Scientist: The target is NEDD8-like protein 1, a ubiquitin-like protein from Dictyostelium.
Target sequence: MLVKVSIHGQEYDLEVQPTDKIQEIKSKINELNGTPVEQIHPYIAGHAMKDGTTISDYPQIVEGSKIQVRVILKSQSDNSEKSEKSGKSEKDCILM
Starting antibody Fv, heavy chain (HC) then light chain (LC), each numbered straight along the chain: VH: QVQLQESGPGLVKPSETLSLTCTVSGSEVGKYPWHWVRQPPGKGLEGLGVIFVINNARYNSALMSRVTISKDNSKSQVSLKMSSLTAADTAVYYCARGRQFLSSGVWGQGTTVTVSS VL: DIQMTQSPSSLSASLGDRVTISCSASQGISYYLNWYQQKPDGTVKLLIYYSSRLQSGVPSRFSGSGSGTDYTLTISSLQPEDIATYYCQQSSSRERTFGGGTKLEIK

The two are predicted to dock like this:
């Protein structure tokens, strides 16, 4: 089935199967634009899509559904100017 | 069904620029990421870089100042350009199609490049 | 860059033996580990992707396992056509680095 993936306000078509694991979705996103898989955090209707689960574990996902992707840079996630790990930055926190 | 054929000059001189072409049949170049990998004589495989579906590329950090990967969807071609050649760049050069979990599932036969005066 | 250490660098075994080849990464790679076979004529093919998934057309005597930094390729019963050099490759980072290779010979 075809879904939409939204990354930084850009939409991409992605072919997925109900049996696809979320790690596989991250790999398909890397194929598109090279974003390292550890920086890819997909959401459906505000729910985080977790490694080890499948597309079929998210009944909200149907043909044409939009998966929002947050990109969290590892260096920003691990490094804060306030010596505090934020887990998010302005670039990483865009939810669509 | 998918076939990759590398081609290029075979022999080049030091300081010159290498240009290699990977001609693809049975696959749409614009739908996949593409890799270049080389193997110096008697040594292991070394990745040079990858070009992604949206035409951005990532390169081996040791080589990134000298390497450019491009693709031309209308010609079904993926290209490698490497500047400032030295004898250390003598190798067999392979192209490969990227696929599942960032693996390289289809490889060309390789083309030998010798850098010599 | 993530460094990949592959061992042994060469291996000699008898037909029918179980063969194990190891690959270690300098940091966790979250199962993004692929195994390739290079035949003596230079032909390269993918055997295993994502640590343990068998590529289509690859004999079932090949298997992969591991997690974190440590991964293994196993050949359950060595065959004559398995004479090759085997490479692991991490694909979790953008640089995508190969191990040094394991040359497999049959006694």
């Amino acid at each position: 089935m075809l879904v939409k993936v939204s990354i930084h306000g850009q939409e991409y078509d992605l072919e997925v199967q109900p049996t696809d694991k979320i790690q596989e979705i991250k790999s398909k996103i890397n194929e598109l634009n090279g974003t390292p898989v550890e920086q890819i955090h997909p959401y459906i209707a505000g729910h985080a899509m977790k490694d080890g689960t499948t597309i079929s574990d998210y009944p909200q996902i149907v043909e044409g559904s939009k998966i929002q992707v947050r990109v969290i840079l590892k260096s920003q996630s691990d490094n804060s100017e306030k010596s505090e790990k934020s887990g998010k930055s302005e670039k990483d926190c865009i939810l669509m | 069904q998918v076939q990759l054929q590398e081609s290029g000059p075979g022999l080049v001189k030091p300081s010159e620029t290498l240009s290699l072409t990977c001609t693809v049949s049975g696959s749409e170049v614009g739908k996949y990421p593409w890799h270049w990998v080389r193997q110096p004589p008697g040594k292991g495989l070394e990745g040079l870089g990858v070009i992604f579906v949206i035409n951005n590329a990532r390169y081996n950090s040791a080589l990134m100042s000298r390497v450019t990967i491009s693709k031309d969807n209308s010609k079904s071609q993926v290209s490698l350009k490497m500047s400032s050649l030295t004898a250390a760049d003598t190798a067999v050069y392979y192209c490969a199609r990227g696929r599942q979990f960032l693996s390289s599932g289809v490889w060309g036969q390789g083309t030998t490049v010798t850098v010599s005066s | 860059d993530i460094q990949m250490t592959q061992s042994p660098s060469s291996l000699s075994a008898s037909l029918g033996d179980r063969v194990t080849i190891s690959c270690s990464a300098s940091q966790g790679i979250s199962y993004y580990l692929n195994w390739y076979q290079q035949k003596p004529d230079g032909t390269v093919k993918l055997l295993i992707y994502y640590s343990s998934r068998l590529q289509s057309g690859v004999p079932s005597r090949f298997s992969g396992s591991g997690s974190g930094t440590d991964y293994t390729l196993t050949i359950s019963s060595l065959q004559p056509e398995d004479i090759a050099t085997y490479y692991c490759q991490q694909s979790s980072s953008r640089e995508r680095t190969f191990g040094g290779g394991t040359k497999l010979e049959i006694k």
Every structure and outcome here is computed, not measured; whether an edit strengthens, weakens or keeps binding is a computer's judgement.

Scientist: The first mutant carries HC F101->A, in CDR-H3. How does it fare?

Colleague: The edit is predicted to be harmful, so the start remains the running best. F101 lies against Q23 and E24 on the target's helix, and its backbone hydrogen-bonds to the target's S27. With A101, the model no longer settles on a docking it trusts, so there are no new contacts to read. A likely reason is the lost aromatic bulk, since A is far too small to cover the same surface.

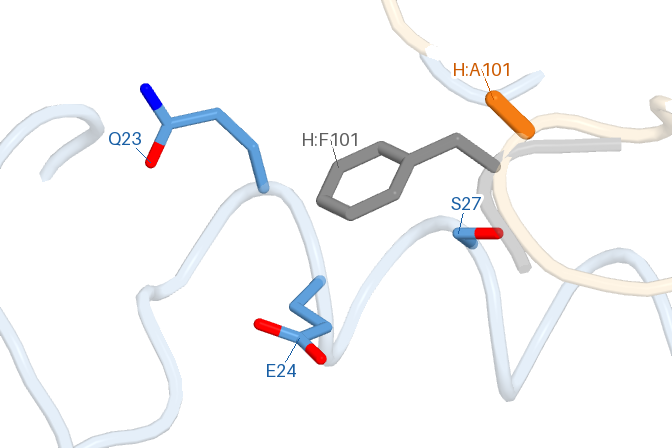
HC F101->A near the target's Q23, E24 and S27, with the old side chain in gray, the new one in orange and the target's residues in blue. Each close-up shows one of several predicted models, with close polar atoms joined by dashes; only those that persist from model to model count as bonds in the text.

Scientist: Next is HC I54->F, in CDR-H2, again on the starting design. Does a larger hydrophobic side chain suit that spot?

Colleague: The modelled interface deteriorates, and I54 stays. I54 nestles among the target's Y12, L32 and N33, and its backbone pairs with that of L32. F54 leaves the model without a trustworthy docking. Both side chains are hydrophobic, so greasiness alone can't be the issue; perhaps the bulkier ring doesn't fit where I does.

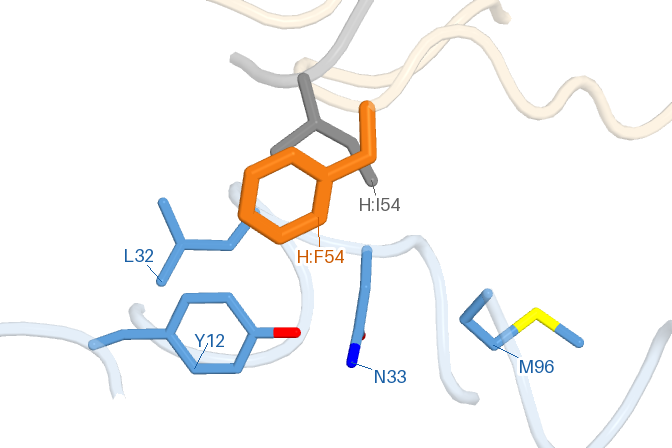
HC I54->F, with the target's Y12, L32, N33 and M96.

Scientist: Two positions earlier in the same loop, the next mutant has HC F52->V. What becomes of it?

Colleague: This one is predicted to be strongly harmful, and the start is still the running best. F52 covers a run of target residues at the end of the helix and just past it: N30, E31, N33 and G34. Once V replaces it, no reliable docking emerges. V is still hydrophobic but much smaller and not aromatic, which suggests that the broad ring matters here.

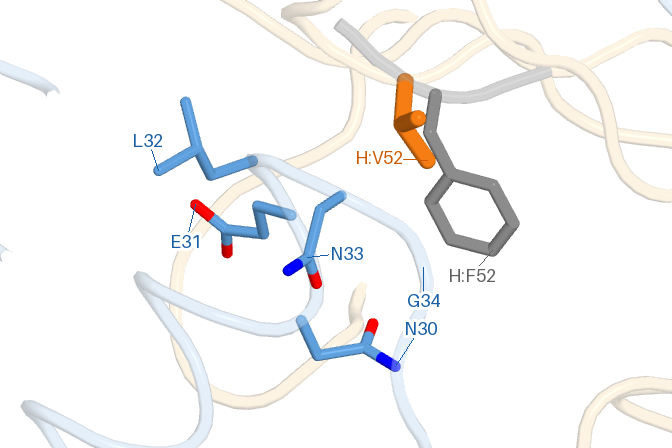
HC F52->V, with the target's N30, E31, L32, N33 and G34.

Scientist: Now the light chain: LC Y31->D, in CDR-L1. Does swapping an aromatic for an acid change anything?

Colleague: It is predicted to be harmless, with no real gain either, so Y31 is kept. Neither Y31 nor D31 holds a lasting contact with the target. The docking moves somewhat, but the ranking hardly does. A residue that doesn't touch the target probably has little direct say in binding.

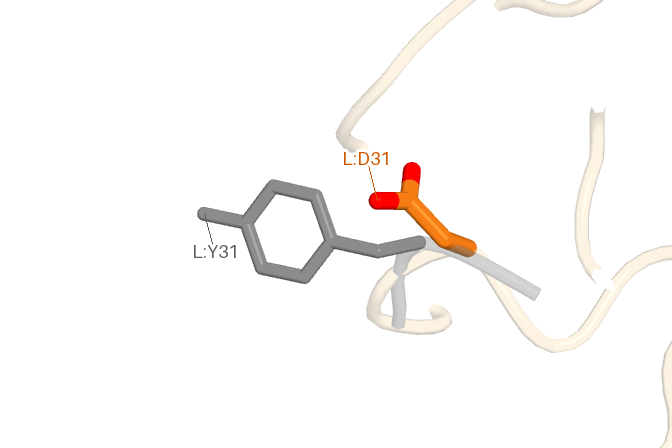
LC Y31->D, with no target residue close enough to be drawn.

Scientist: And HC G30->S, in CDR-H1?

Colleague: The outcome is neutral, and G30 stays in the running best. As with the previous edit, the position makes no steady contact before or after, though the docking shifts a little. S is small and polar, so it plausibly sits in water as easily as G does.

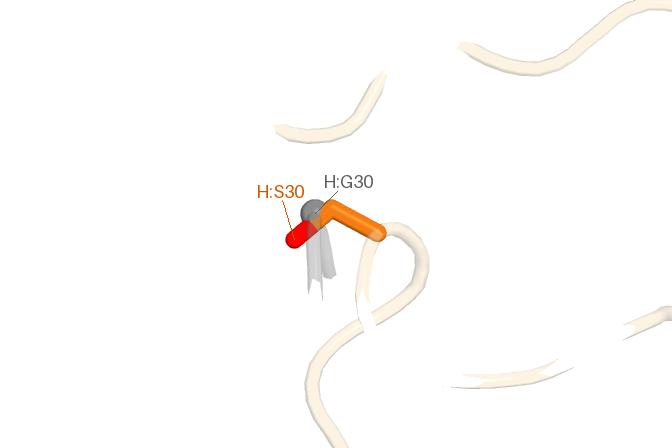
HC G30->S, with no target residue close enough to be drawn.

Scientist: LC Y32->E sits right beside Y31, in CDR-L1. Does the acid behave the same way there?

Colleague: The predicted binding comes out level, but the contacts change a good deal. The running best keeps Y32, which rests on the target's V37. E32 leaves V37 and hydrogen-bonds to the target's S27 instead, a sensible trade of a hydrophobic partner for a polar one.

Elsewhere, HC V53 reaches Y12, HC R99 meets E31 and HC Q100 meets L32. Against that, HC P33 and HC V53 both let go of E31, and V53 gives up a backbone hydrogen bond there. The gains and losses seem to offset each other.

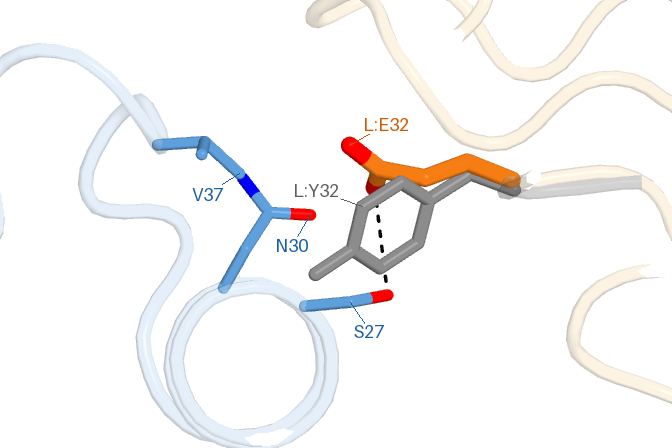
LC Y32->E, with the target's S27, N30 and V37.

Scientist: Back to CDR-H3 for HC G98->D. The target's helix has acids of its own, so what does another acid do nearby?

Colleague: The modelled interface improves, and D98 is carried forward in the new running best. G98 has no steady contact, and D98 only grazes the target's E31. Two acids wouldn't attract each other, so the benefit hardly comes from that touch.

The clearer change is next door, where HC R99 now forms a salt bridge with E31. LC R94 also settles on the target's P36, while HC L102 loses N30. Perhaps replacing the flexible G helps the loop present R99, though the contacts don't prove it.

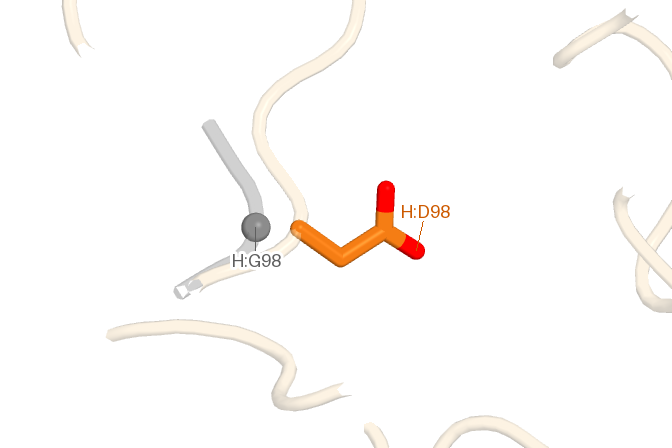
HC G98->D, with no target residue close enough to be drawn.

Scientist: Then HC D98->S tests the same position without the charge. Does it matter?

Colleague: Hardly: the two are predicted to bind about equally well, and D98 stays. S98 brushes E31 much as D98 does. HC F52 and HC L102 pick up N30, and L102 also reaches S27, while HC F101 loses its own contact with S27. Since an uncharged S holds level with D, the negative charge itself is probably not what makes this position better than it was with G.

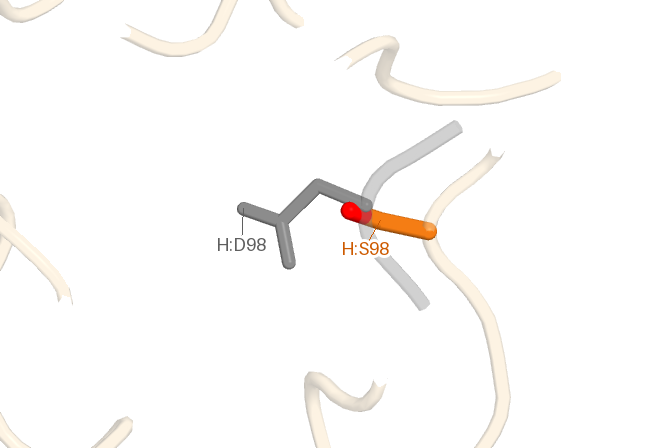
HC D98->S, with no target residue close enough to be drawn.

Scientist: Next, HC N55->I in CDR-H2, beside I54. Is more hydrophobic surface useful there?

Colleague: The edit is predicted to be harmful, and N55 is retained. N55 makes no steady contact, whereas I55 does find the target's N33 and M96. The cost falls on its neighbor: HC N56 loses both its packing on N33 and the hydrogen bond from its side chain to N33's backbone. LC R94 also comes away from P36. The new hydrophobic contact apparently doesn't repay the lost polar one.

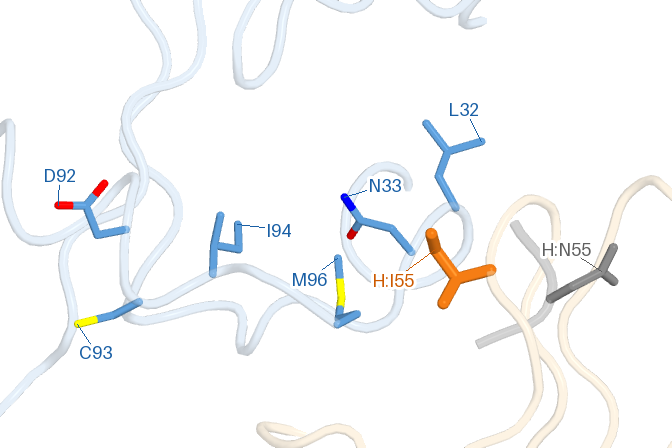
HC N55->I, with the target's L32, N33, D92, C93, I94 and M96.

Scientist: HC Y59->S is a little further along, in CDR-H2. Is that Y doing anything?

Colleague: Not much, it seems: predicted binding holds steady, and Y59 remains in the running best. Neither residue has a lasting contact with the target, and no other contact changes. Losing a large aromatic ring is probably tolerated here because the ring isn't resting on the target.

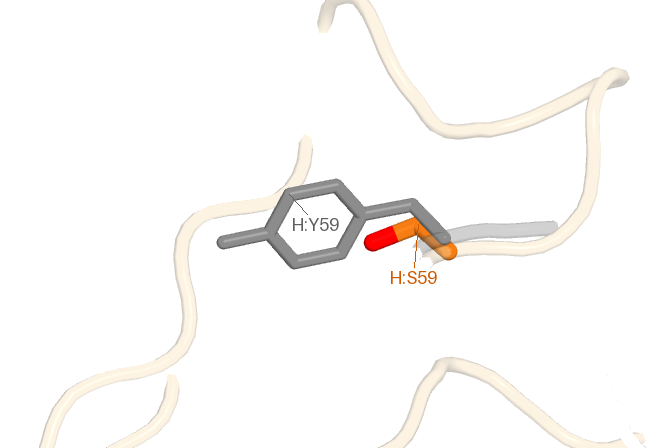
HC Y59->S, with no target residue close enough to be drawn.

Scientist: On the light chain again, LC R53->K in CDR-L2 keeps the positive charge. Does such a mild edit register?

Colleague: It does. The edit is predicted to be helpful, and K53 joins D98 in the running best. R53 sits uncomfortably near the target's K21, positive beside positive, while K53 has no steady contact in this model. Easing that repulsion may help, but K is positive too, so the reason is tentative. The docking also shifts, and LC R94 loses P36, which if anything should count against the mutant.

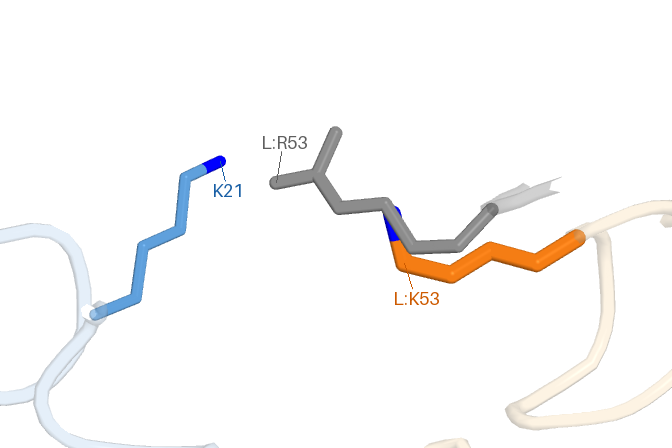
LC R53->K, with the target's K21.

Scientist: HC F52 comes up again, this time as HC F52->T. Does a polar side chain do any better than V did?

Colleague: No, the predicted loss is again severe, and F52 stays. In the running best it covers the target's E31, N33 and G34. T52, like V52, leaves no docking the model can stand behind. V and T are similar in size but differ in polarity, so the shared problem is most likely the missing aromatic bulk.

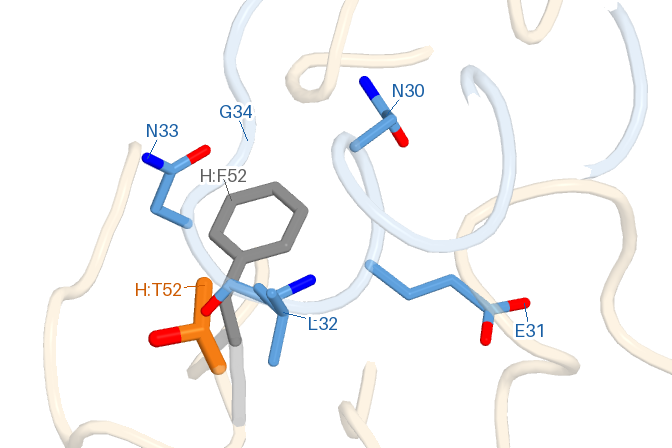
HC F52->T, with the target's N30, E31, L32, N33 and G34.

Scientist: HC P33->A, in CDR-H1, trims a residue that touches the target. What does the model make of it?

Colleague: The modelled interface improves, and A33 is carried forward alongside D98 and K53. Both P33 and A33 lie against the target's E31, so the direct contact survives the trimming.

The light chain gains: the backbone of LC S93 hydrogen-bonds to the target's N30, and LC R94 returns to P36. HC V53 gives up its packing on E31. The smaller side chain may let the two chains settle more closely, though that is only an inference from the shifted docking.

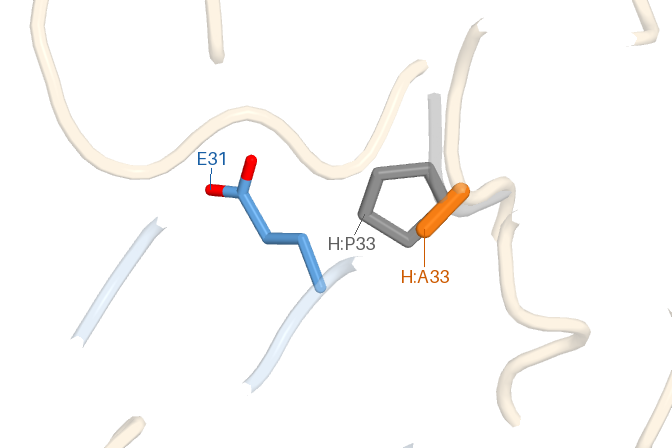
HC P33->A, with the target's E31.

Scientist: LC S92->Y, in CDR-L3, goes the other way, from small to large. Does the extra ring find a use?

Colleague: It finds a contact, yet the edit is predicted to be strongly harmful, and S92 is kept. S92 pairs backbone to backbone with the target's V37. Y92 loses that pairing and lies on E38 instead. LC S93 loses its hydrogen bond to N30, and LC R94 leaves P36 once more. The bulky ring probably can't be accommodated without pushing this loop out of place.

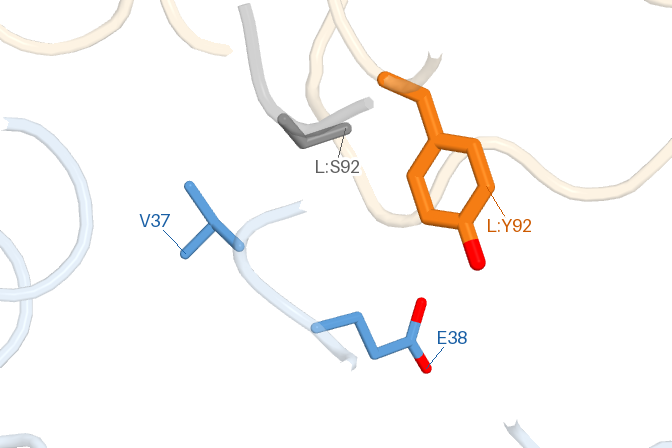
LC S92->Y, with the target's V37 and E38.

Scientist: HC Y59 returns as HC Y59->E. S was tolerated there; is an acid?

Colleague: Not this time: the modelled interface deteriorates, and Y59 stays. E59 doesn't touch the target, just as Y59 doesn't. HC V53 regains E31, but HC N56 loses both its packing and its hydrogen bond at N33. S59 left those contacts alone, so the added charge may be what disturbs the loop, though the contacts don't show how.

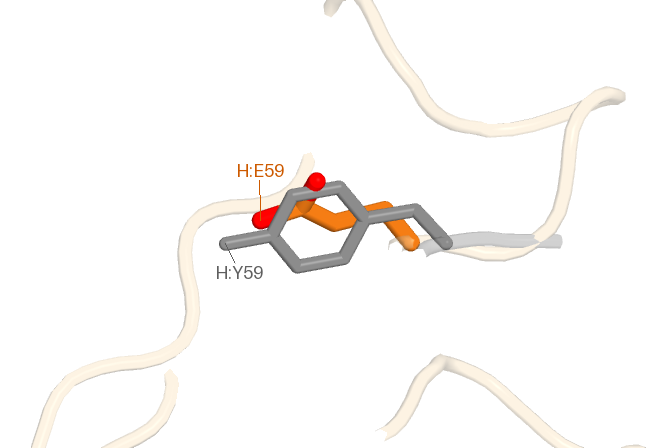
HC Y59->E, with no target residue close enough to be drawn.

Scientist: Where does that leave the design?

Colleague: The overall best carries three edits, HC P33->A, HC G98->D and LC R53->K, and is predicted to bind far better than the start.
Final design, HC then LC: VH: QVQLQESGPGLVKPSETLSLTCTVSGSEVGKYAWHWVRQPPGKGLEGLGVIFVINNARYNSALMSRVTISKDNSKSQVSLKMSSLTAADTAVYYCARDRQFLSSGVWGQGTTVTVSS VL: DIQMTQSPSSLSASLGDRVTISCSASQGISYYLNWYQQKPDGTVKLLIYYSSKLQSGVPSRFSGSGSGTDYTLTISSLQPEDIATYYCQQSSSRERTFGGGTKLEIK

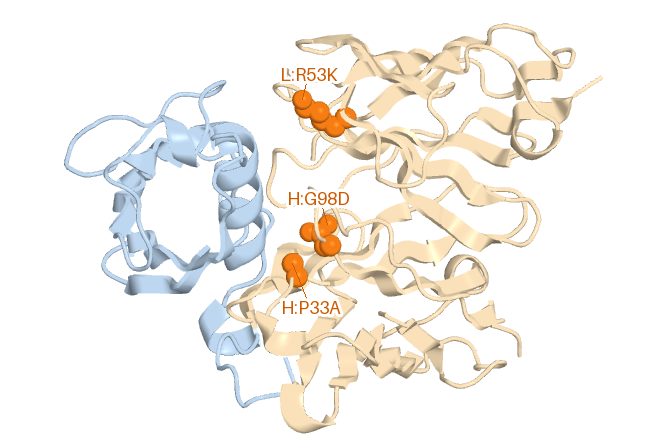
The whole final complex, with the target in pale blue, the binder in pale orange and the side chains that differ from the start as orange spheres.

Scientist: What does this target want from a binder, then?

Colleague: The predictions favor a heavy chain that grips the target's helix and the turn after it. HC F52 should stay a large aromatic over E31, N33 and G34, since V and T both fail badly. HC F101 also seems to need its ring, against E24 and S27 in the final model. HC I54 suits the patch of Y12, L32 and N33, where F is too much.

HC N56 should stay polar to hold N33's backbone. It was never edited itself, but N55->I and Y59->E both break its contacts and both are predicted to be harmful. So avoid a greasy residue at 55 or an acid at 59, even though S at 59 is harmless.

E31 welcomes a positive partner, and HC R99 supplies it. At HC 98, D or S looks better than G, and at HC 33 a small A is preferred to P.

On the light chain, keep S92 small so that its backbone can pair with V37. Y32 is adaptable, as E is tolerated. K is favored over R at 53, but the reason is uncertain, because K53 again lies near the target's K21 in the final model. Residues that never touch the target, such as LC Y31 and HC G30, offer little to gain from the edits tried.